Q: One arginine stands out on this target, a positive charge set among mostly greasy residues and a glycine-rich tail. The protein is the molybdopterin synthase sulfur carrier subunit from an unclassified euryarchaeote, and the binder is an antibody Fv with a heavy chain (HC) and a light chain (LC). Here are the sequences, each chain numbered straight through from its first residue.

Target: MRVTVRLMGPYKRAAGIDGDVALDVREPTLGGVLEALAERFPEAGRKLRRSRGKIDPAVWVVLNDAVLRGATPAHAVKDGDRIAFVPIVGGGLR

Starting antibody: VH: EVQLVQSGAEVKKPGASVKVSCKASGYTFTDYTIYWVRQAPGQGLEWIGEILPIISATNFNEKFKSRATLTVDTSTSTAYLELSSLRSEDTAVYYCARLGGDTYWGQGTLVTVSS VL: DIQMTQSPSSLSASVGDRVTITCKASQNIDNYLAWFQQKPGKAPKGLIRSASTLESGVPSRFSGSGSGTDFTLTISSLQPEDFATYYCQQSGGTSMTFGQGTKVEIK

How does the starting design meet that arginine?

A: It is target Arg69. HC Glu50 forms a salt bridge with it, HC Tyr35 hydrogen-bonds to it, and LC Met96 lies against it. Around it, HC Leu52, Ile54, Ile55 and Ala57 cover a greasy patch that includes target Met8, Trp60, Val62 and Val86, while the backbone of HC Thr58 pairs with target Asp65 and Val67. All of this is modelled: the structures, and every gain, loss or tie below, are computed estimates, not measurements. The starting design is the first reference, and a mutation joins it only when its variant is predicted to do better.

Q: Start with HC G100A. Gly100 is in CDR-H3 and only grazes target Gly90 and Gly91. Would the complex be predicted more or less stable?

A: Less stable, by the prediction, so Gly100 stays. The model doesn't place Ala100 reliably, so its new contacts can't be read. A likely reason is size: even a methyl group may be too much where glycine runs close to the target's own glycines.

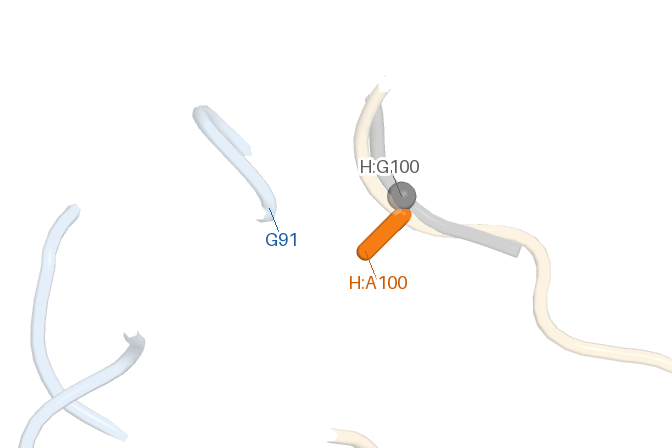
HC G100A laid onto the earlier design's pose, near target Gly91, with the old side chain gray, the new one orange and the target's residues blue. Throughout, dashed lines are the polar contacts of just the one model drawn; only those that persist from model to model count as bonds in the text.

Q: Next, HC Y32A. Tyr32, in CDR-H1, packs against target Val89 and Gly90. Is losing that ring bad news for predicted binding?

A: It's neutral news: predicted binding is about the same, and the reference is unchanged. Ala32 just skims Val89 and Gly91. Meanwhile the backbone of HC Gly100 gains a hydrogen bond with the backbone of Gly91, which may offset the lost packing.

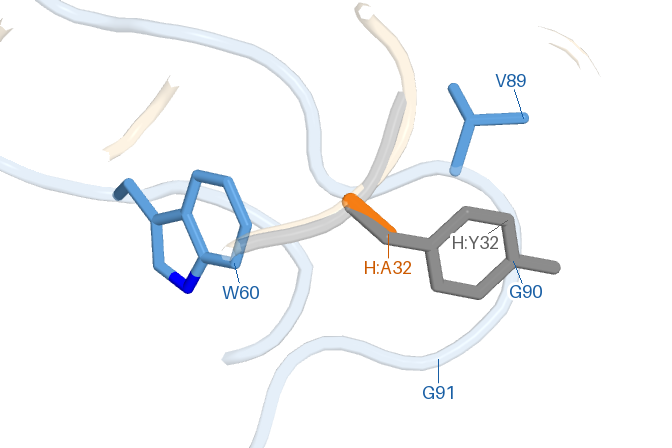
HC Y32A, with target Trp60, Val89, Gly90 and Gly91.

Q: Then LC S50E. Ser50 sits in CDR-L2 and has no lasting contact with the target. Is the target predicted to be bound less tightly with a glutamate there?

A: Yes, less tightly in the prediction, and Ser50 is kept. Glu50 of the light chain has no dependable modelled position, and the contacts don't explain the loss. An added negative charge isn't automatically useful just because the site contains an arginine.

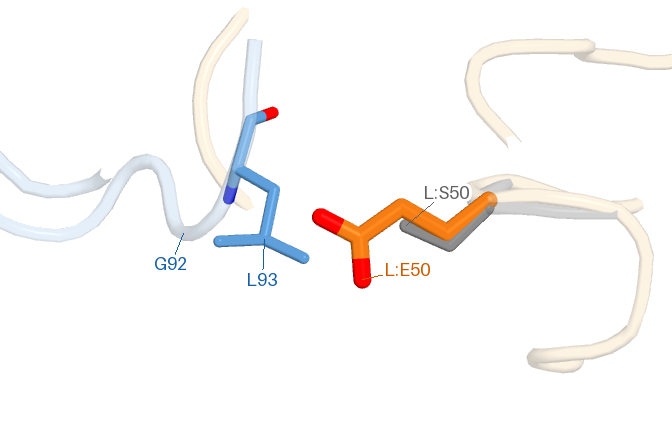
LC S50E laid onto the earlier design's pose, with target Gly92 and Leu93.

Q: HC D31W puts a large aromatic in CDR-H1, where Asp31 packs on target Val89. Is this variant predicted to bind more tightly than the reference?

A: No, less tightly, according to the model, so Asp31 remains. Trp31 can't be placed with any certainty. Its bulk may not fit beside Val89, though no modelled contact confirms that.

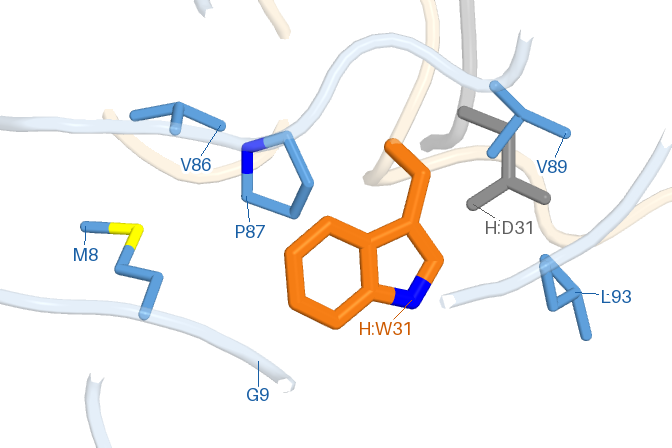
HC D31W, with target Met8, Gly9, Val86, Pro87, Val89 and Leu93.

Q: Now HC T33I, also in CDR-H1. Thr33 packs on target Trp60. Does the variant represent a predicted improvement?

A: Yes, an improvement in predicted binding, and T33I joins the reference. Ile33 still packs on Trp60, so the partner is the same but the side chain is greasier. That probably suits the tryptophan's broad, nonpolar surface better than threonine's hydroxyl does.

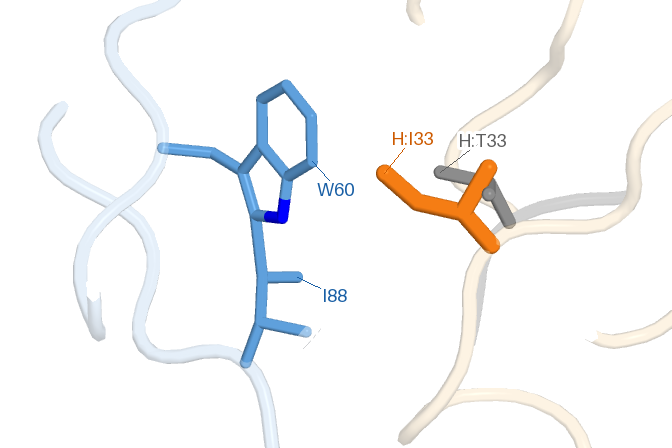
HC T33I, with target Trp60 and Ile88.

Q: On to LC G92L. Gly92 is in CDR-L3 and makes no steady contact with the target. Would the complex be predicted more or less stable with leucine?

A: More stable, and by a large predicted margin, so G92L is carried forward. Leu92 itself makes only slight contact with target Arg69 and Gly70. Across the interface, HC Ile33 and Leu52 now pack on Val67, and the side chain of HC Asn59 hydrogen-bonds to Val67's backbone. In exchange, HC Tyr32 leaves Val89, Leu52 leaves Val86, and Thr58 loses its backbone bond with Val67. The added greasy bulk probably helps, but Leu92's own light contacts don't account for so large a gain.

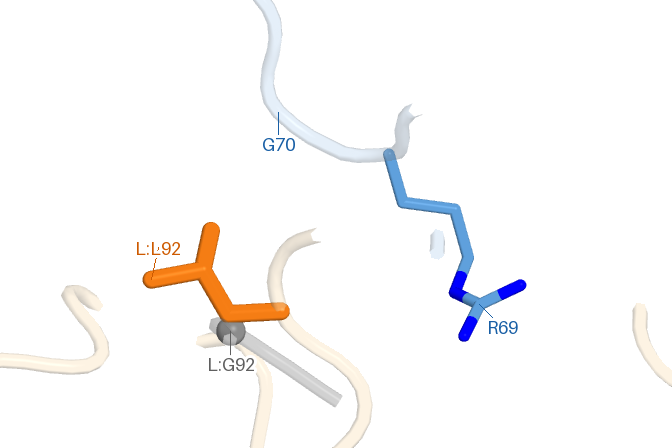
LC G92L, with the old binder laid onto the new pose, and target Arg69 and Gly70.

Q: Four mutations together: HC D31T, I33W and G100Q, with LC S91Q. In the reference, Asp31 packs on target Val89, Ile33 on Trp60 and Val67, and Gly100 grazes Gly92. The backbone of LC Ser91, in CDR-L3, hydrogen-bonds to Arg69. Is the set bad news for predicted binding?

A: Yes, predicted binding suffers badly, and none of the four is kept. None of the new side chains has a trustworthy position, so there are no new contacts to interpret. Three of the four are larger than what they replace, and crowding is a plausible cause, but the variant can't say which mutation does the harm.

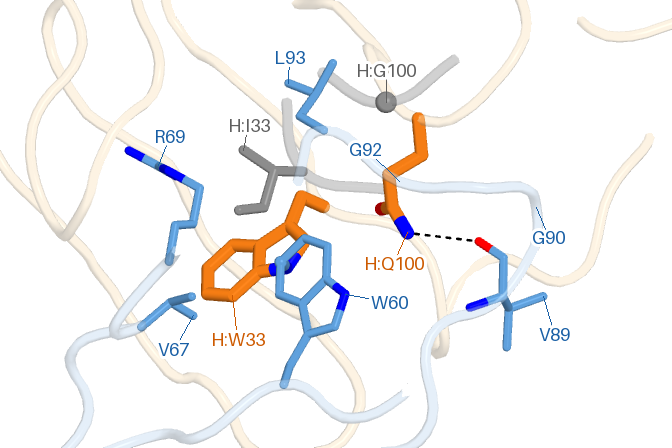
HC G100Q and I33W, with target Trp60, Val67, Arg69, Val89, Gly90, Gly92 and Leu93.

Q: Another set: HC Y32H and G101R, LC R49K and T94D. Tyr32 packs on target Gly90 and its side chain hydrogen-bonds to that residue's backbone. Gly101, in CDR-H3, grazes Gly91 and Gly92. LC Arg49, in the framework, brushes Arg94, and LC Thr94, in CDR-L3, packs on Leu68. Is the target predicted to be bound less tightly?

A: Yes, less tightly, the model predicts, and the reference stands. The whole pose shifts. His32 moves to Val89, packing there and bonding to its backbone, Arg101 packs on Gly90, Lys49 has no steady contact, and Asp94 touches Arg69 only lightly. HC Ile33 gives up Val67 for Ile88, and Asn59 loses its bond to Val67. Loss of the Val67 contacts may contribute, but the blame can't be divided among the four.

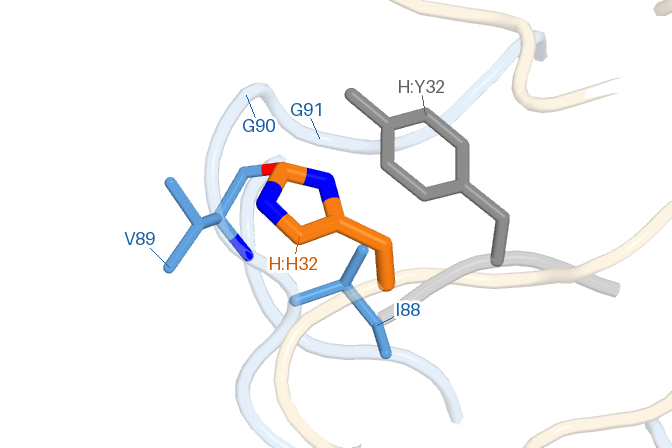
HC Y32H, with target Ile88, Val89, Gly90 and Gly91.

Q: LC T94Y changes one of those positions alone. Thr94 packs on target Leu68. Is the variant predicted to bind more tightly than the reference?

A: No, far less tightly in the prediction, so Thr94 stays. Tyr94 gives up Leu68 and merely skirts Arg69. The larger aromatic ring may simply not fit where the small threonine does.

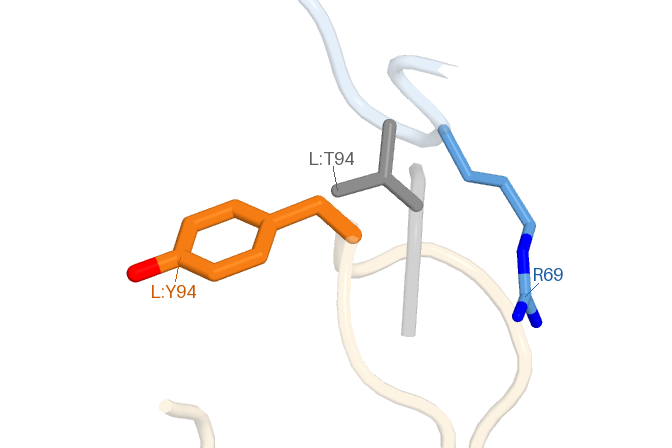
LC T94Y, with the old binder laid onto the new pose, and target Arg69.

Q: Next door in CDR-L3 is LC G93F. Gly93 shares a backbone-to-backbone hydrogen bond with target Arg69. Is phenylalanine a predicted improvement?

A: No, a severe predicted regression, and Gly93 is retained. Phe93 has no reliable position in the model. The likely problem is a bulky side chain at a point where the two backbones meet.

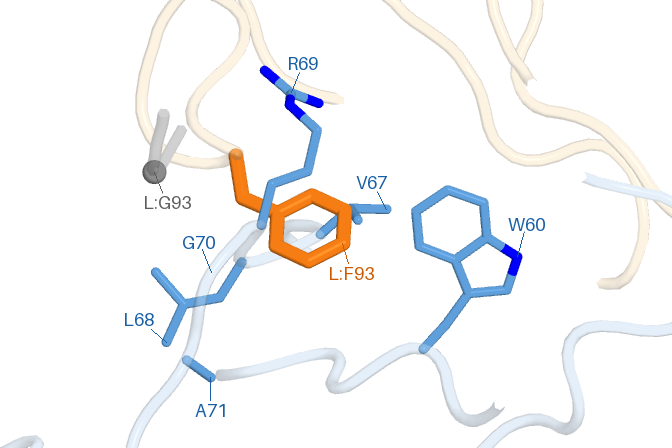
LC G93F laid onto the earlier design's pose, with target Trp60, Val67, Leu68, Arg69, Gly70 and Ala71.

Q: Now HC E50S and T58M, with LC R49K and G93A. HC Glu50, in CDR-H2, holds the salt bridge with target Arg69. Thr58, in the same loop, pairs backbone to backbone with Asp65, as LC Gly93 does with Arg69. LC Arg49 brushes Arg94. Would the complex be predicted more or less stable?

A: Far less stable, by the prediction, and all four are dropped. No replacement can be positioned with confidence. Serine can't supply glutamate's negative charge to Arg69, which probably hurts, but the alanine at LC 93 and the other changes arrive with it, so the damage can't be assigned.

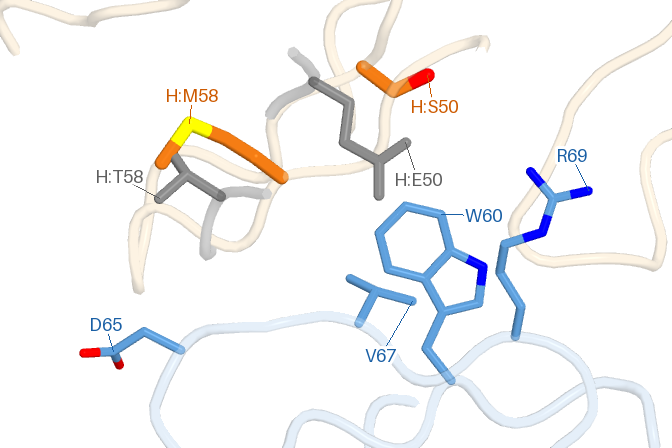
HC T58M and E50S, with target Trp60, Asp65, Val67 and Arg69.

Q: Back to a single mutation, LC G93Q. It replaces the same glycine, backbone-paired with target Arg69, with a polar side chain. Bad news for predicted binding?

A: Yes, predicted binding falls sharply, and the glycine stays. Gln93 isn't confidently placed either. Since greasy phenylalanine and polar glutamine both do badly, the added size looks a likelier culprit than polarity.

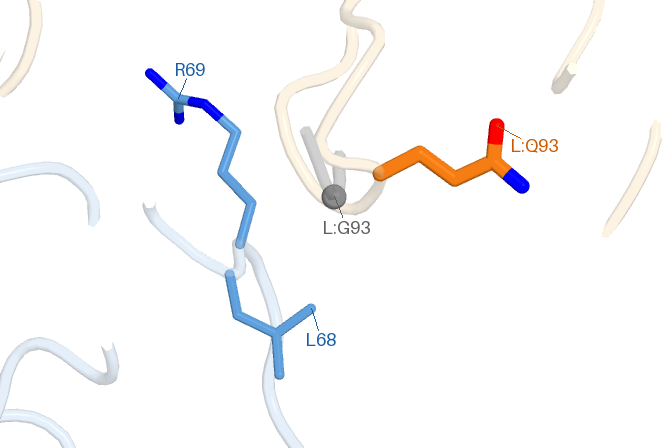
LC G93Q, with target Leu68 and Arg69.

Q: And LC G93K, at the same backbone pairing with target Arg69? Is the target predicted to be bound less tightly with a lysine there?

A: Yes, much less tightly in the model, and the reference keeps Gly93. Lys93 has no dependable position. It brings bulk like the others, and its positive charge is also a poor match for Arg69.

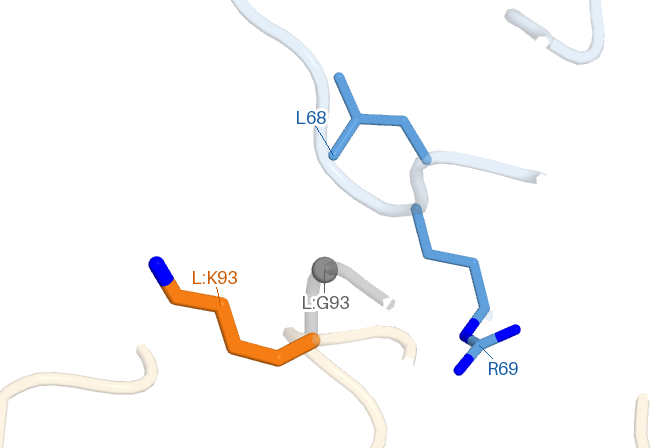
LC G93K laid onto the earlier design's pose, with target Leu68 and Arg69.

Q: Another group: HC D31S, I55V and L99D, with LC Y32N. Asp31 packs on target Val89, Ile55 in CDR-H2 on Met8 and Val62, and Leu99 in CDR-H3 only grazes Arg69. LC Tyr32, in CDR-L1, packs on Arg69, Gly70 and Arg94. Is this variant predicted to bind more tightly than the reference?

A: Yes, more tightly, the model predicts, and all four mutations join the reference. Asp99 forms a salt bridge with Arg69. Ser31 packs on Ile88 and Val89, its side chain bonding to Val89's backbone and its own backbone to Trp60. Val55 keeps Met8 but leaves Val62, and Asn32 of the light chain only grazes Gly70. The backbones of LC Ser91 and Ser95 lose their bonds to Arg69. A new opposite charge beside Arg69 is a plausible source of the gain, but this variant alone can't separate it from the other three.

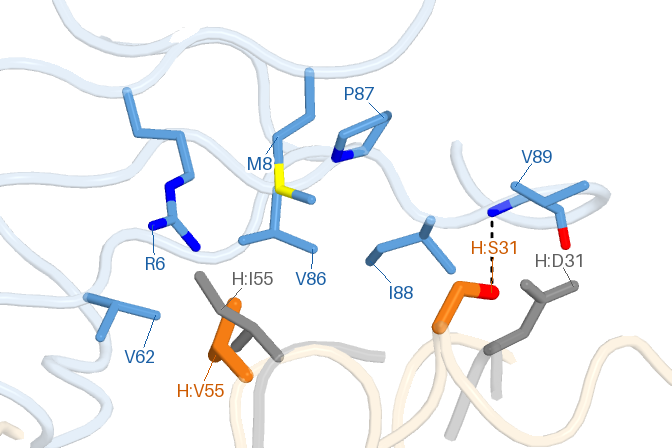
HC D31S and I55V, with target Arg6, Met8, Val62, Val86, Pro87, Ile88 and Val89.

Q: HC T28N, then. Thr28, in CDR-H1, packs on target Val89. Is asparagine a predicted improvement?

A: Neither better nor worse: predicted binding is about equal, and Thr28 stays. Asn28 still packs on Val89, which fits the tie, although HC Tyr32 loses its side-chain bond to Val89's backbone.

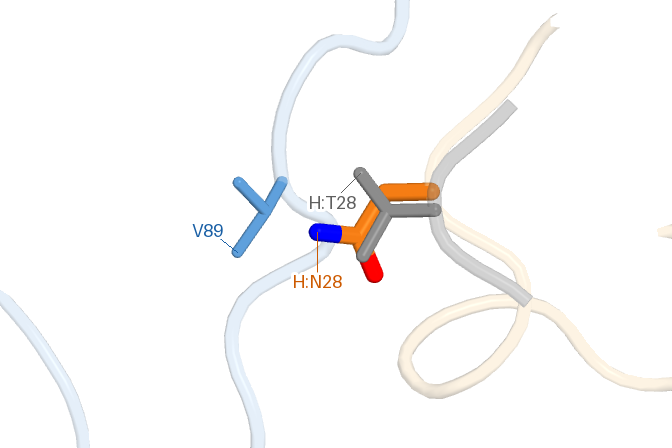
HC T28N, with target Val89.

Q: HC D99G removes the side chain that forms the newer salt bridge with target Arg69. Would the complex be predicted more or less stable?

A: Far less stable in the prediction, so Asp99 is kept. Gly99 has no steady contact. The backbones of LC Ser91, Gly93 and Ser95 now hydrogen-bond to Arg69, yet that doesn't rescue the variant. The lost negative charge is the likely reason, and here it is isolated as a single change.

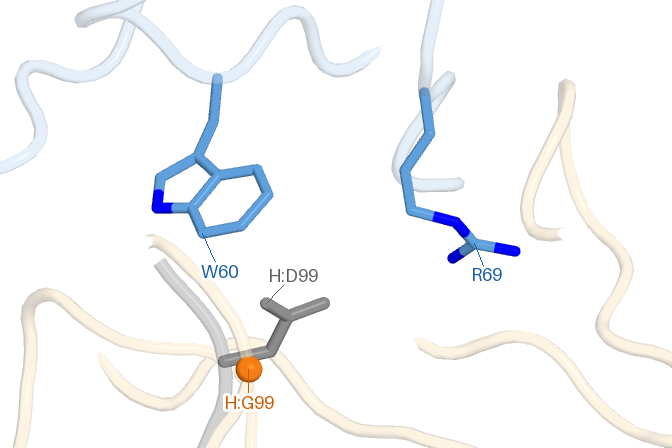
HC D99G, with target Trp60 and Arg69.

Q: And HC I33N? Ile33 packs on target Trp60 and Val67. Is asparagine bad news for predicted binding?

A: Yes, predicted binding suffers, and Ile33 stays. Asn33 keeps Trp60 but loses Val67. HC Ser31 also loses its side-chain bond to Val89, and Asp99 its salt bridge, while the same light-chain backbone bonds to Arg69 appear. A polar side chain is probably a poor match for this greasy spot.

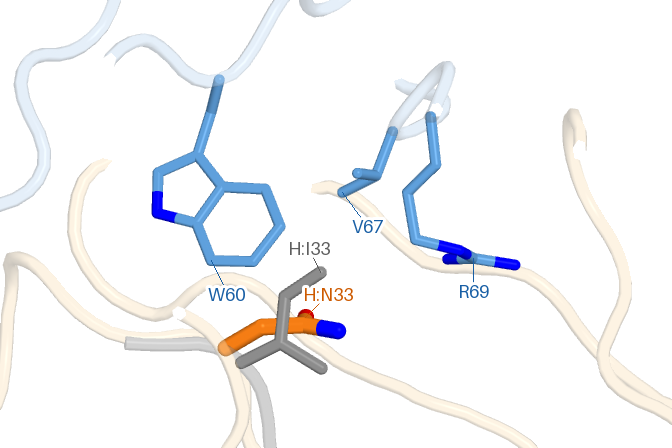
HC I33N, with target Trp60, Val67 and Arg69.

Q: So which design is the overall best?

A: The reference as it now stands, carrying HC D31S, T33I, I55V and L99D with LC Y32N and G92L. It is predicted to bind far better than the starting antibody.

Final antibody: VH: EVQLVQSGAEVKKPGASVKVSCKASGYTFTSYIIYWVRQAPGQGLEWIGEILPIVSATNFNEKFKSRATLTVDTSTSTAYLELSSLRSEDTAVYYCARDGGDTYWGQGTLVTVSS VL: DIQMTQSPSSLSASVGDRVTITCKASQNIDNNLAWFQQKPGKAPKGLIRSASTLESGVPSRFSGSGSGTDFTLTISSLQPEDFATYYCQQSLGTSMTFGQGTKVEIK

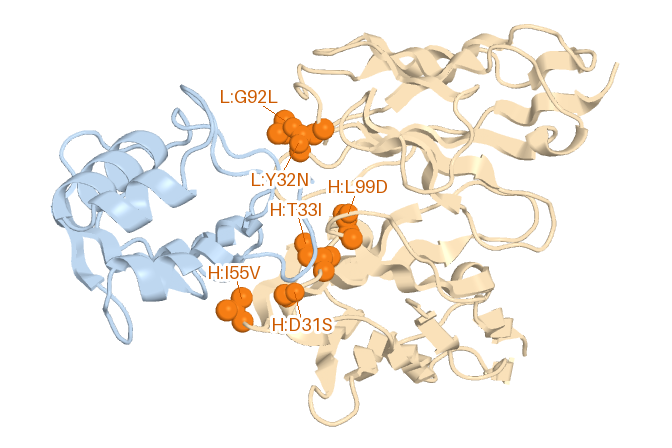
The whole final complex, target pale blue and binder pale orange, with the side chains that differ from the start as orange spheres.

Q: What does this target want from a binder?

A: The predictions favor negative charge aimed at target Arg69. HC Asp99 has the clearest support, since removing it alone is costly. HC Glu50 makes the same kind of contact, but it was replaced only within a group.

They favor a greasy side chain at HC 33, facing Trp60 and Val67: isoleucine does better than threonine or asparagine, while tryptophan appears only in a failed group. HC Leu52, Ile54, Val55 and Ala57 extend that greasy surface toward Met8, Val62 and Val86, though none was tested alone. Leucine at LC 92 is strongly favored, even if its contacts don't fully show why.

Small residues matter where the chains run close. LC 93 should stay glycine: phenylalanine, glutamine and lysine each fail alone, and alanine fails within a group. HC 100 also favors glycine over alanine, and LC 94 favors threonine over tyrosine. At HC 31, tryptophan does poorly and serine belongs to a successful group, so small looks safer, without proof. HC 28 tolerates asparagine, and HC 32 tolerated alanine in the starting design.

What to avoid, then, is bulk at those tight positions, polar groups facing Trp60 and Val67, and the assumption that any added acid will help: a glutamate at LC 50 is predicted to hurt.